Student: The target is a DUF1488 domain-containing protein from Paraburkholderia: MHRVFSHRNFEIHVKLTEASSGLYDATFRITGGDNAGVVDELGAETRLRNGPFTPERALQIAEEVGQVTIDAVIGEDAS

The starting minibinder is: MKKKLSKEEKKQIINLLNELGEAKKLNILVKILAEIMEFLLEHEEKKEKIYNYLQSEEFKSEMKKKFSDSQYKKLVNIFERLLKVVQLKN

Backbone model:
């Protein structure tokens, strides 16, 4: 299962892989944006290790972690 | 399970936030933020104690050894945002 969330001209790509019945492991990566220097450091997949989760929970965690990450990197540049 | 934060748990919070404040690359930031989520999910029964610790002078004193007021506020805000994600489970 794949979902894409948009945040501040970046995309958070979340991949859910079933680990057991109804429970999923999540990986995510961040792509996009107009910041060339930041783009080269994006794209590394990161796995949430506390799983497996329900799909709703996995997506919620991945989205929030991705948004916080983008804010931490861009907030200083965008301010 | 312990209700209050141990010295080891407080040390881990400080260590995670130190690493977060020193990280300059996105892939490193993502890893540290995921580790913070792992810590918070592992200790979800202590979420109020963690929140109270982040408000304490003990914590503030430790963080200000390395970080300005501005950086300290940013790091605490990030940690609290992740803590809220854990709290949504309740």

Tutor: Every structure and outcome we discuss is computed, so nothing said about binding is a measurement.

Student: What happens when the binder gets A34->P and E38->Y?

Tutor: The design ties with the start in silico, so neither mutation is kept. Both sit in the binder's second helix. A34 only grazes target T46, whereas proline rests against T46 and F28. Y38 retains glutamate's contacts with target R49 and N50 and adds a backbone hydrogen bond to N50, but binder L41 loses target F53.

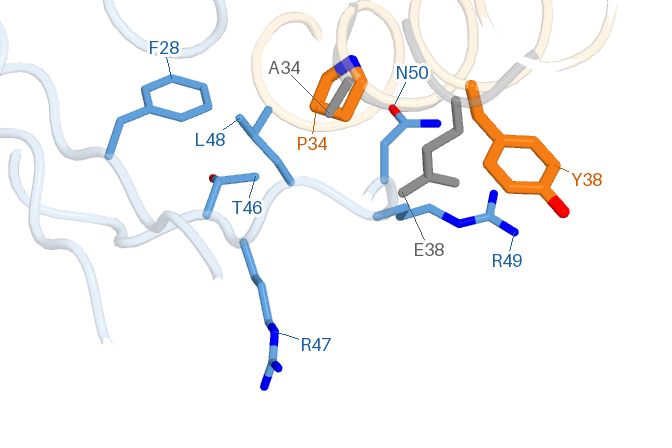
Binder mutations A34->P and E38->Y near target F28, T46, R49 and N50, with old side chains gray, new ones orange and target residues blue. These views use one predicted model apiece and draw its polar contacts as dashes; the description keeps to bonds found in a majority of the models.

Student: What about R81->Y, in the fifth helix?

Tutor: It underperforms the start in silico. R81 lies against target V68 and forms a salt bridge with D71, which neutral tyrosine cannot do. The variant's placement on the target is uncertain, so I can't describe its contacts.

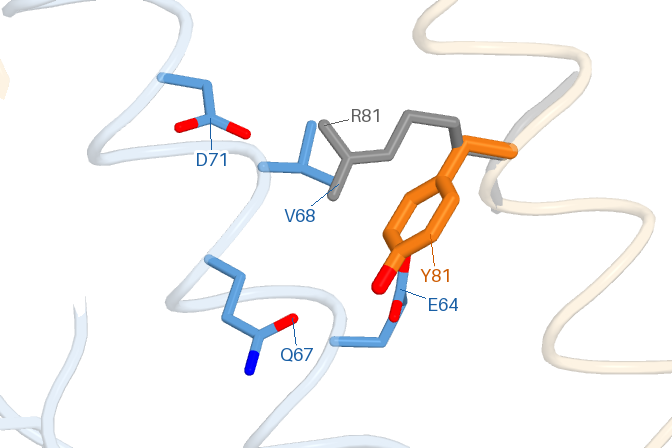
R81->Y laid onto the earlier design's pose, near target E64, V68 and D71.

Student: And K24->R?

Tutor: The computed outcome is about the same, and the start remains the running best. Neither positive side chain makes lasting contact with the target from this loop.

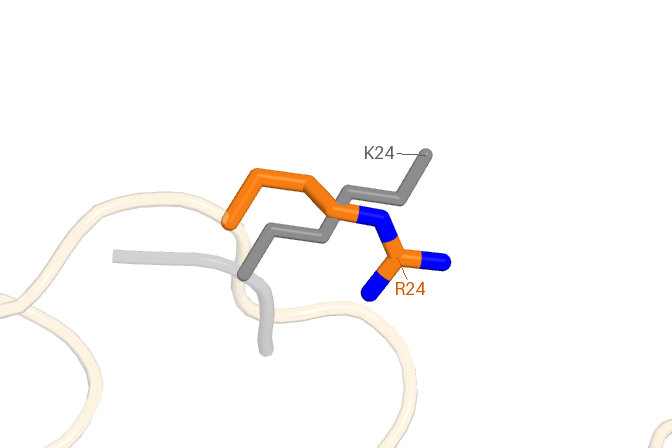
K24->R, with no target residue close enough to draw.

Student: How do I78->Y and V85->L fare together?

Tutor: They outperform the start by a wide margin in silico, giving a new running best. Both enlarge side chains in the fifth helix. I78 touches only target V68, while tyrosine also covers D71 and A72. L85 keeps valine's contacts with target I61 and E64 and its backbone hydrogen bond to R57, and reaches Q60 too. Fuller coverage of the target's helix probably helps, though the credit can't be divided.

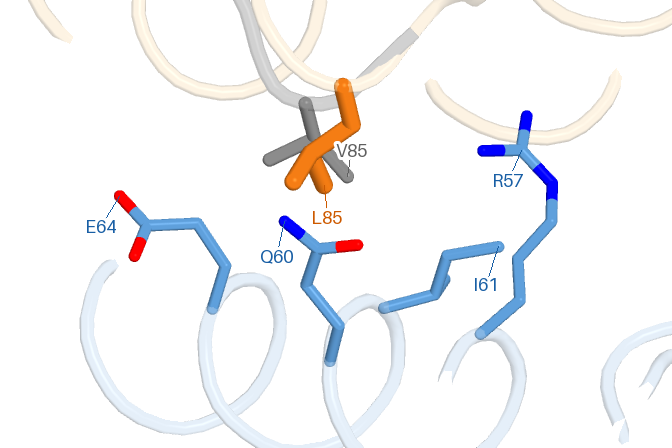
V85->L beside target R57, Q60, I61 and E64.

Student: What does K74->Y do to that design?

Tutor: In silico it underperforms, so lysine stays. K74, also in the fifth helix, just brushes target S79, and tyrosine finds no stable partner. These contacts hardly explain the drop.

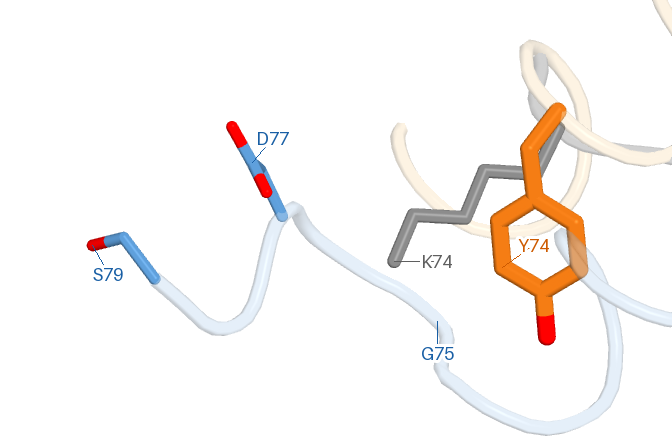
K74->Y near target G75, D77 and S79.

Student: Suppose we combine E38->Y with L41->T.

Tutor: That design falls far below the running best in silico. Y38 still touches target R49 but lacks glutamate's hydrogen bonds to R49 and N50. In the same helix, T41 hydrogen-bonds to target N50 but gives up leucine's nonpolar contact with F53. Either loss could matter.

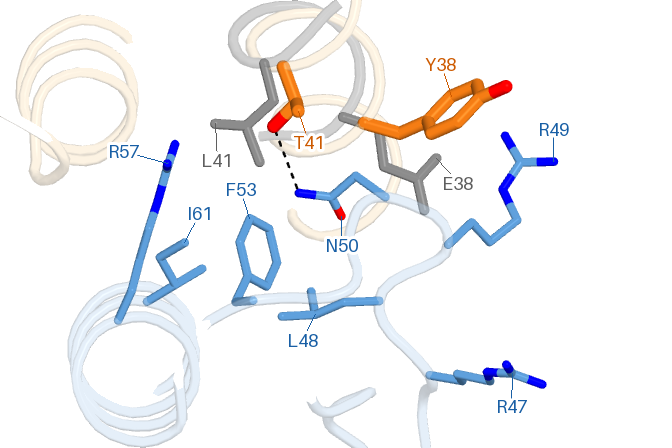
E38->Y and L41->T near target R49, N50 and F53.

Student: And R81->Q?

Tutor: It underperforms in silico. In the running best, R81 forms salt bridges with target E64 and D71. Glutamine keeps only the contact with V68, suggesting that positive charge is useful between those acids.

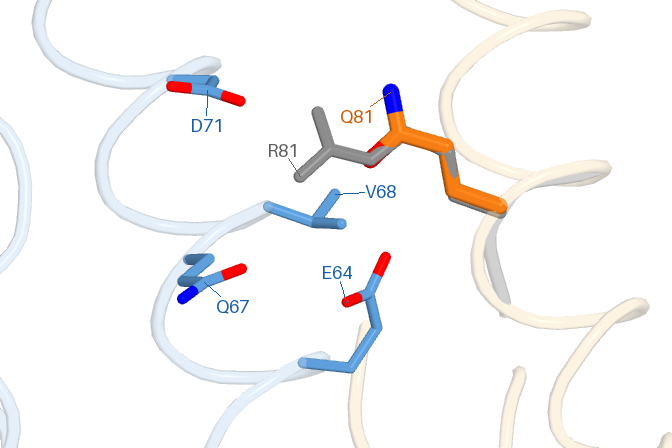
R81->Q beside target E64, V68 and D71.

Student: What if R81->N comes with V30->S?

Tutor: The pair comes out level with the running best in silico and isn't kept. N81 loses the salt bridges. In the second helix, V30 touches target F28 and T69, whereas serine touches F28 and hydrogen-bonds to T46. That bond may offset the loss, as might a new one from binder Y78 to the backbone of target D71.

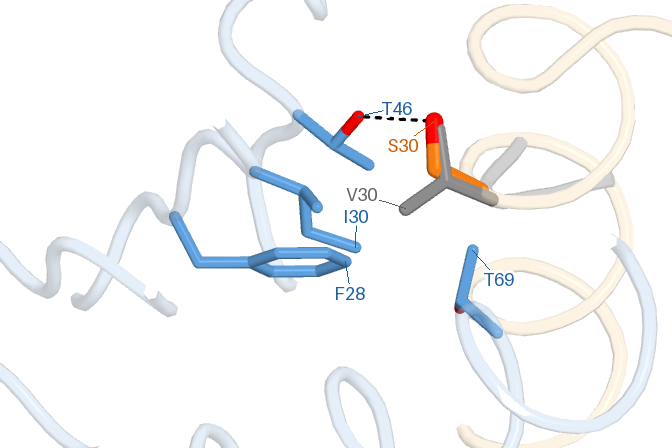
V30->S among target F28, I30, T46 and T69.

Student: How about V30->Q with E38->D?

Tutor: This design outperforms in silico and becomes the running best. Q30 keeps valine's contacts, extends to target I30 and G43, and hydrogen-bonds to T46 and the backbones of I30 and A44. Its amide can both donate and accept hydrogen bonds, which suits exposed backbone. The shorter D38 preserves glutamate's hydrogen bonds with target R49 and N50. The contacts point toward Q30, but the mutations aren't separated here.

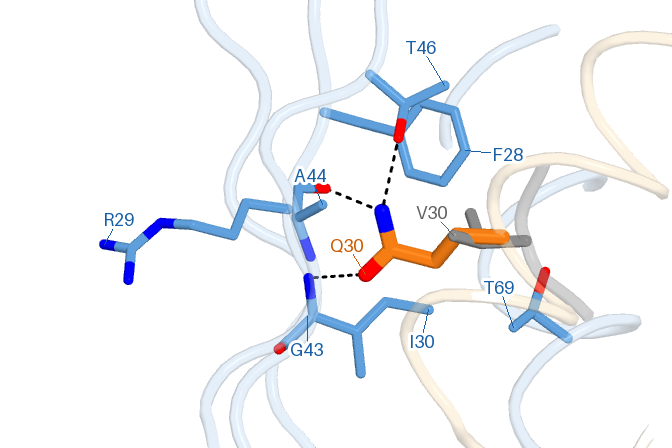
V30->Q among target F28, I30, G43, A44, T46 and T69.

Student: What comes of L41->R?

Tutor: The design underperforms in silico. Leucine nestles against target N50, F53 and I61. Arginine adds a hydrogen bond to the N50 backbone, but loses I61 and brings its charge close to target R57, where repulsion is a plausible cost.

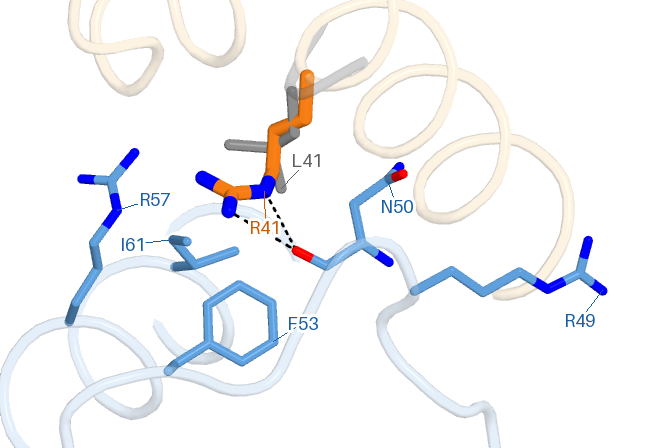
L41->R near target N50, F53, R57 and I61.

Student: And reversing a charge with E42->K?

Tutor: It outperforms the running best in silico and is carried forward. Both side chains merely skim target N50 from the second helix, so direct contacts don't explain the gain. Elsewhere, binder Q30 picks up target R29, and binder D38 trades its hydrogen bond to the target's R49 backbone for another with N50.

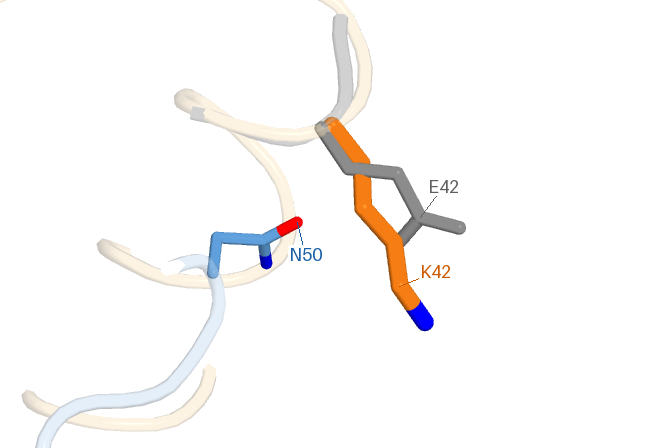
E42->K near target N50.

Student: How does Q30->I compare?

Tutor: In silico, isoleucine underperforms glutamine. It fits against target F28, I30, T46 and T69, but its hydrocarbon side chain can't replace the hydrogen bonds to T46 and the backbones of F28, I30 and A44. That probably accounts for the decline.

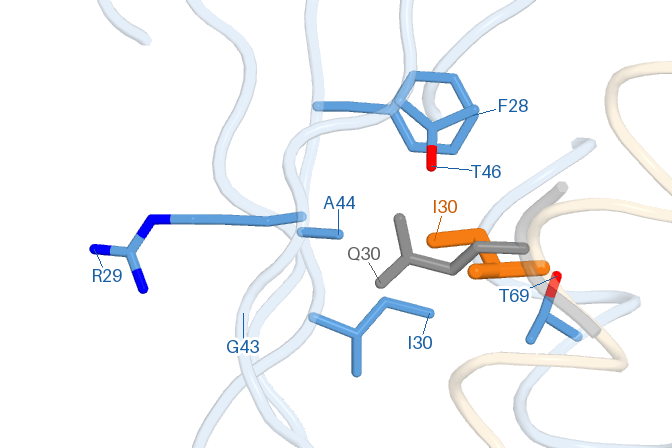
Q30->I among target F28, I30, A44, T46 and T69.

Student: What about K24->I with Y78->W?

Tutor: Together they underperform in silico. Binder position 24 hardly reaches target V73 with either residue. W78 keeps target V68 and A72 but loses tyrosine's contacts with D71 and E76, including the hydrogen bond to the D71 backbone. The larger ring may fit less well, though it isn't tested alone.

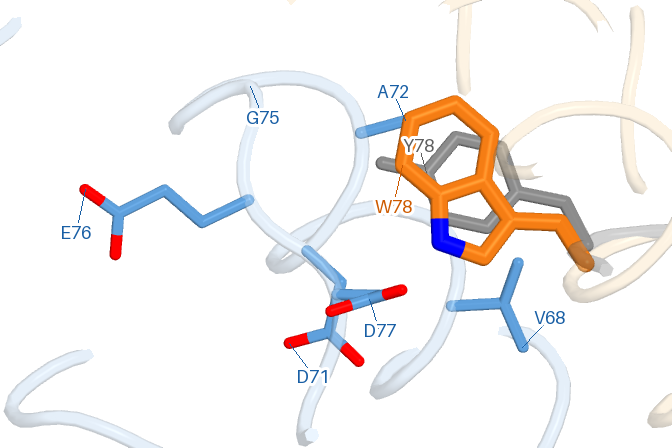
Y78->W near target V68, D71, A72 and E76.

Student: And Q30->L with Q87->K?

Tutor: The running best outperforms this pair in silico. L30 touches target F28, I30, T46 and T69 without glutamine's hydrogen bonds. Q87, in the binder's terminal loop, leans on target R57, while lysine scarcely meets that similarly charged residue. Both could contribute.

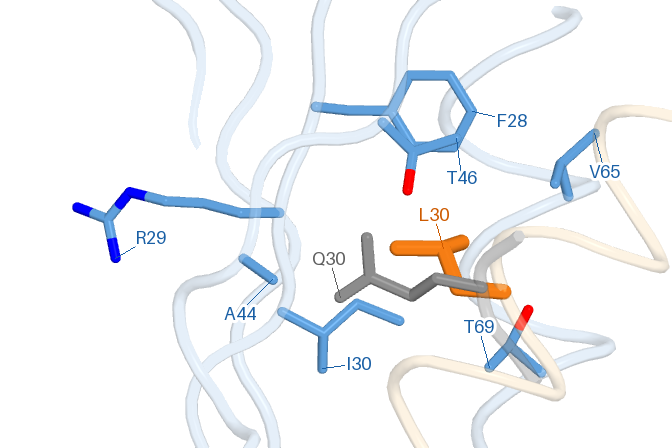
Q30->L near target F28, I30, A44, T46 and T69.

Student: What happens with the smaller residues of L29->V and R81->A?

Tutor: The design underperforms heavily in silico. L29, in the second helix, covers target A72 and V73, whereas valine touches T69 instead. A81 loses the salt bridges to target E64 and D71 and only grazes V68. Both helices lose contacts, so I can't blame one mutation.

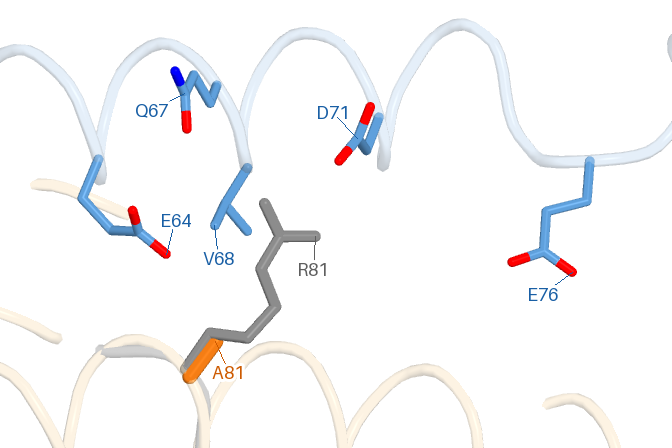
R81->A near target E64, V68 and D71.

Student: And L29->R with K42->V?

Tutor: That pair lands far behind the running best in silico. R29 gains a salt bridge with target E76 and a hydrogen bond to the A72 backbone, but gives up leucine's nonpolar fit against A72 and V73. V42, like lysine, has little contact with target N50. Leucine may suit that nonpolar patch better, although losing K42 could also hurt.

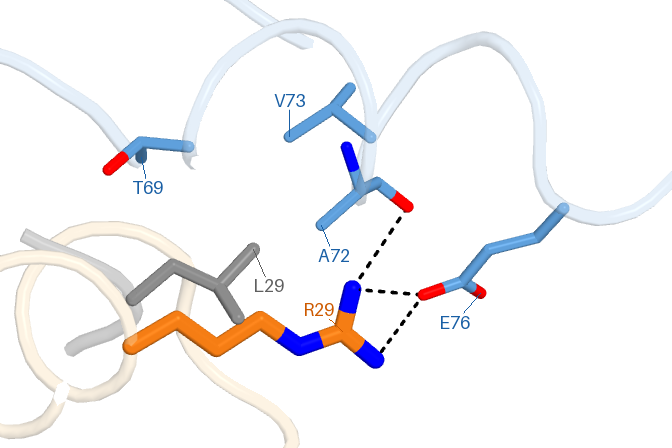
L29->R near target A72, V73 and E76.

Student: What does Q30->L do alone?

Tutor: It underperforms in silico, so Q87->K isn't needed for a drop. Leucine again makes contact without hydrogen bonding, and binder L26 and N27 lose target G43. Glutamine may help hold this stretch of helix against the target's loop.

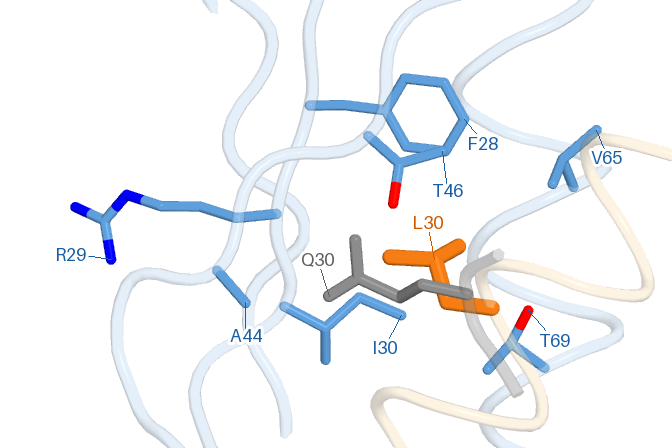
Q30->L alone, among target F28, I30, A44, T46 and T69.

Student: How about K25->V with D38->S?

Tutor: This combination underperforms in silico. The binder's loop residue K25 only brushes target E41, and valine makes no consistent contact. S38 still hydrogen-bonds to target N50 but loses R49. An acid plausibly suits that arginine better, though the mutations' effects can't be separated.

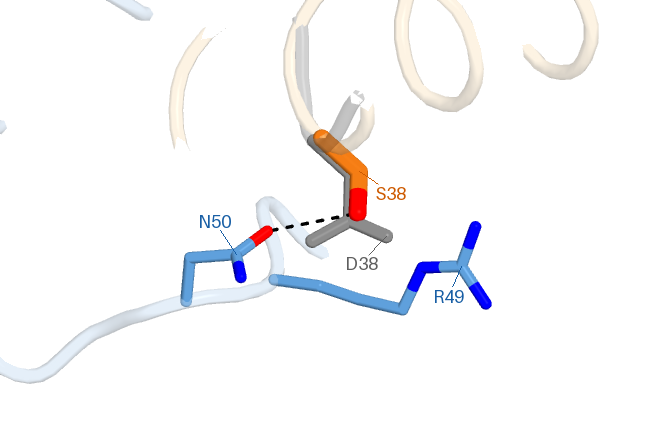
D38->S beside target R49 and N50.

Student: And Q30->Y with Y78->F?

Tutor: In silico, the design underperforms by a large margin. Y30 lies against target F28, R29, I30, T46 and T69 but makes none of glutamine's hydrogen bonds. F78, lacking the hydroxyl, loses target E76 and the hydrogen bond to the D71 backbone. Losing polar anchors on both helices is a likely cause.

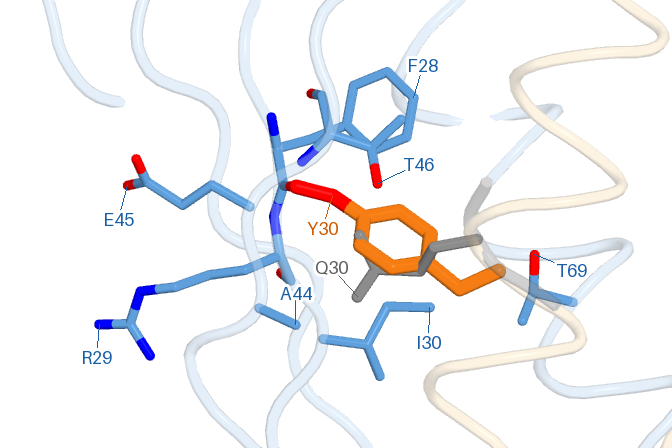
Q30->Y among target F28, R29, I30, T46 and T69.

Student: Which design is best overall?

Tutor: The one carrying V30->Q, E38->D, E42->K, I78->Y and V85->L. It far outperforms the start in silico, and its interface is predicted with confidence: MKKKLSKEEKKQIINLLNELGEAKKLNILQKILAEIMDFLLKHEEKKEKIYNYLQSEEFKSEMKKKFSDSQYKKLVNYFERLLKLVQLKN

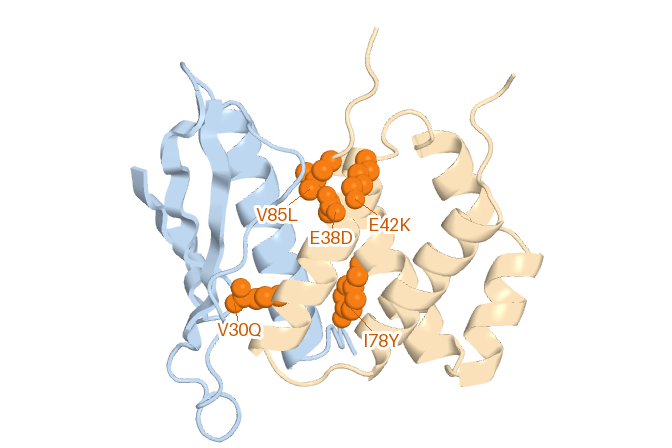
The whole final complex, with the target pale blue, the binder pale orange and side chains that differ from the start as orange spheres.

Student: So what does this target want from a binder?

Tutor: The predictions favor nonpolar coverage with well-placed polar anchors. In the binder's second helix, L26, L29, L33, M37 and L41 cover a target surface including V73, A72, V68, V65, I61 and F53, though L26, L33 and M37 are never varied. Glutamine at 30 hydrogen-bonds to target T46 and the nearby backbone, and an acid at 38 suits target R49 and N50. Lysine is favored over glutamate at 42, for unclear reasons.

In the fifth helix, the predictions favor tyrosine at 78 together with leucine at 85, spanning the target's helix. They generally prefer arginine at 81, between target E64 and D71, although asparagine is tolerated alongside S30.

They argue against replacing Q30 with a hydrophobic residue, putting positive charge at 41 near target R57, or placing tyrosine at 74. On evidence from paired mutations only, they also discourage replacing L29 or Y78. A new hydrogen bond or salt bridge need not improve predicted binding when it costs a good nonpolar contact.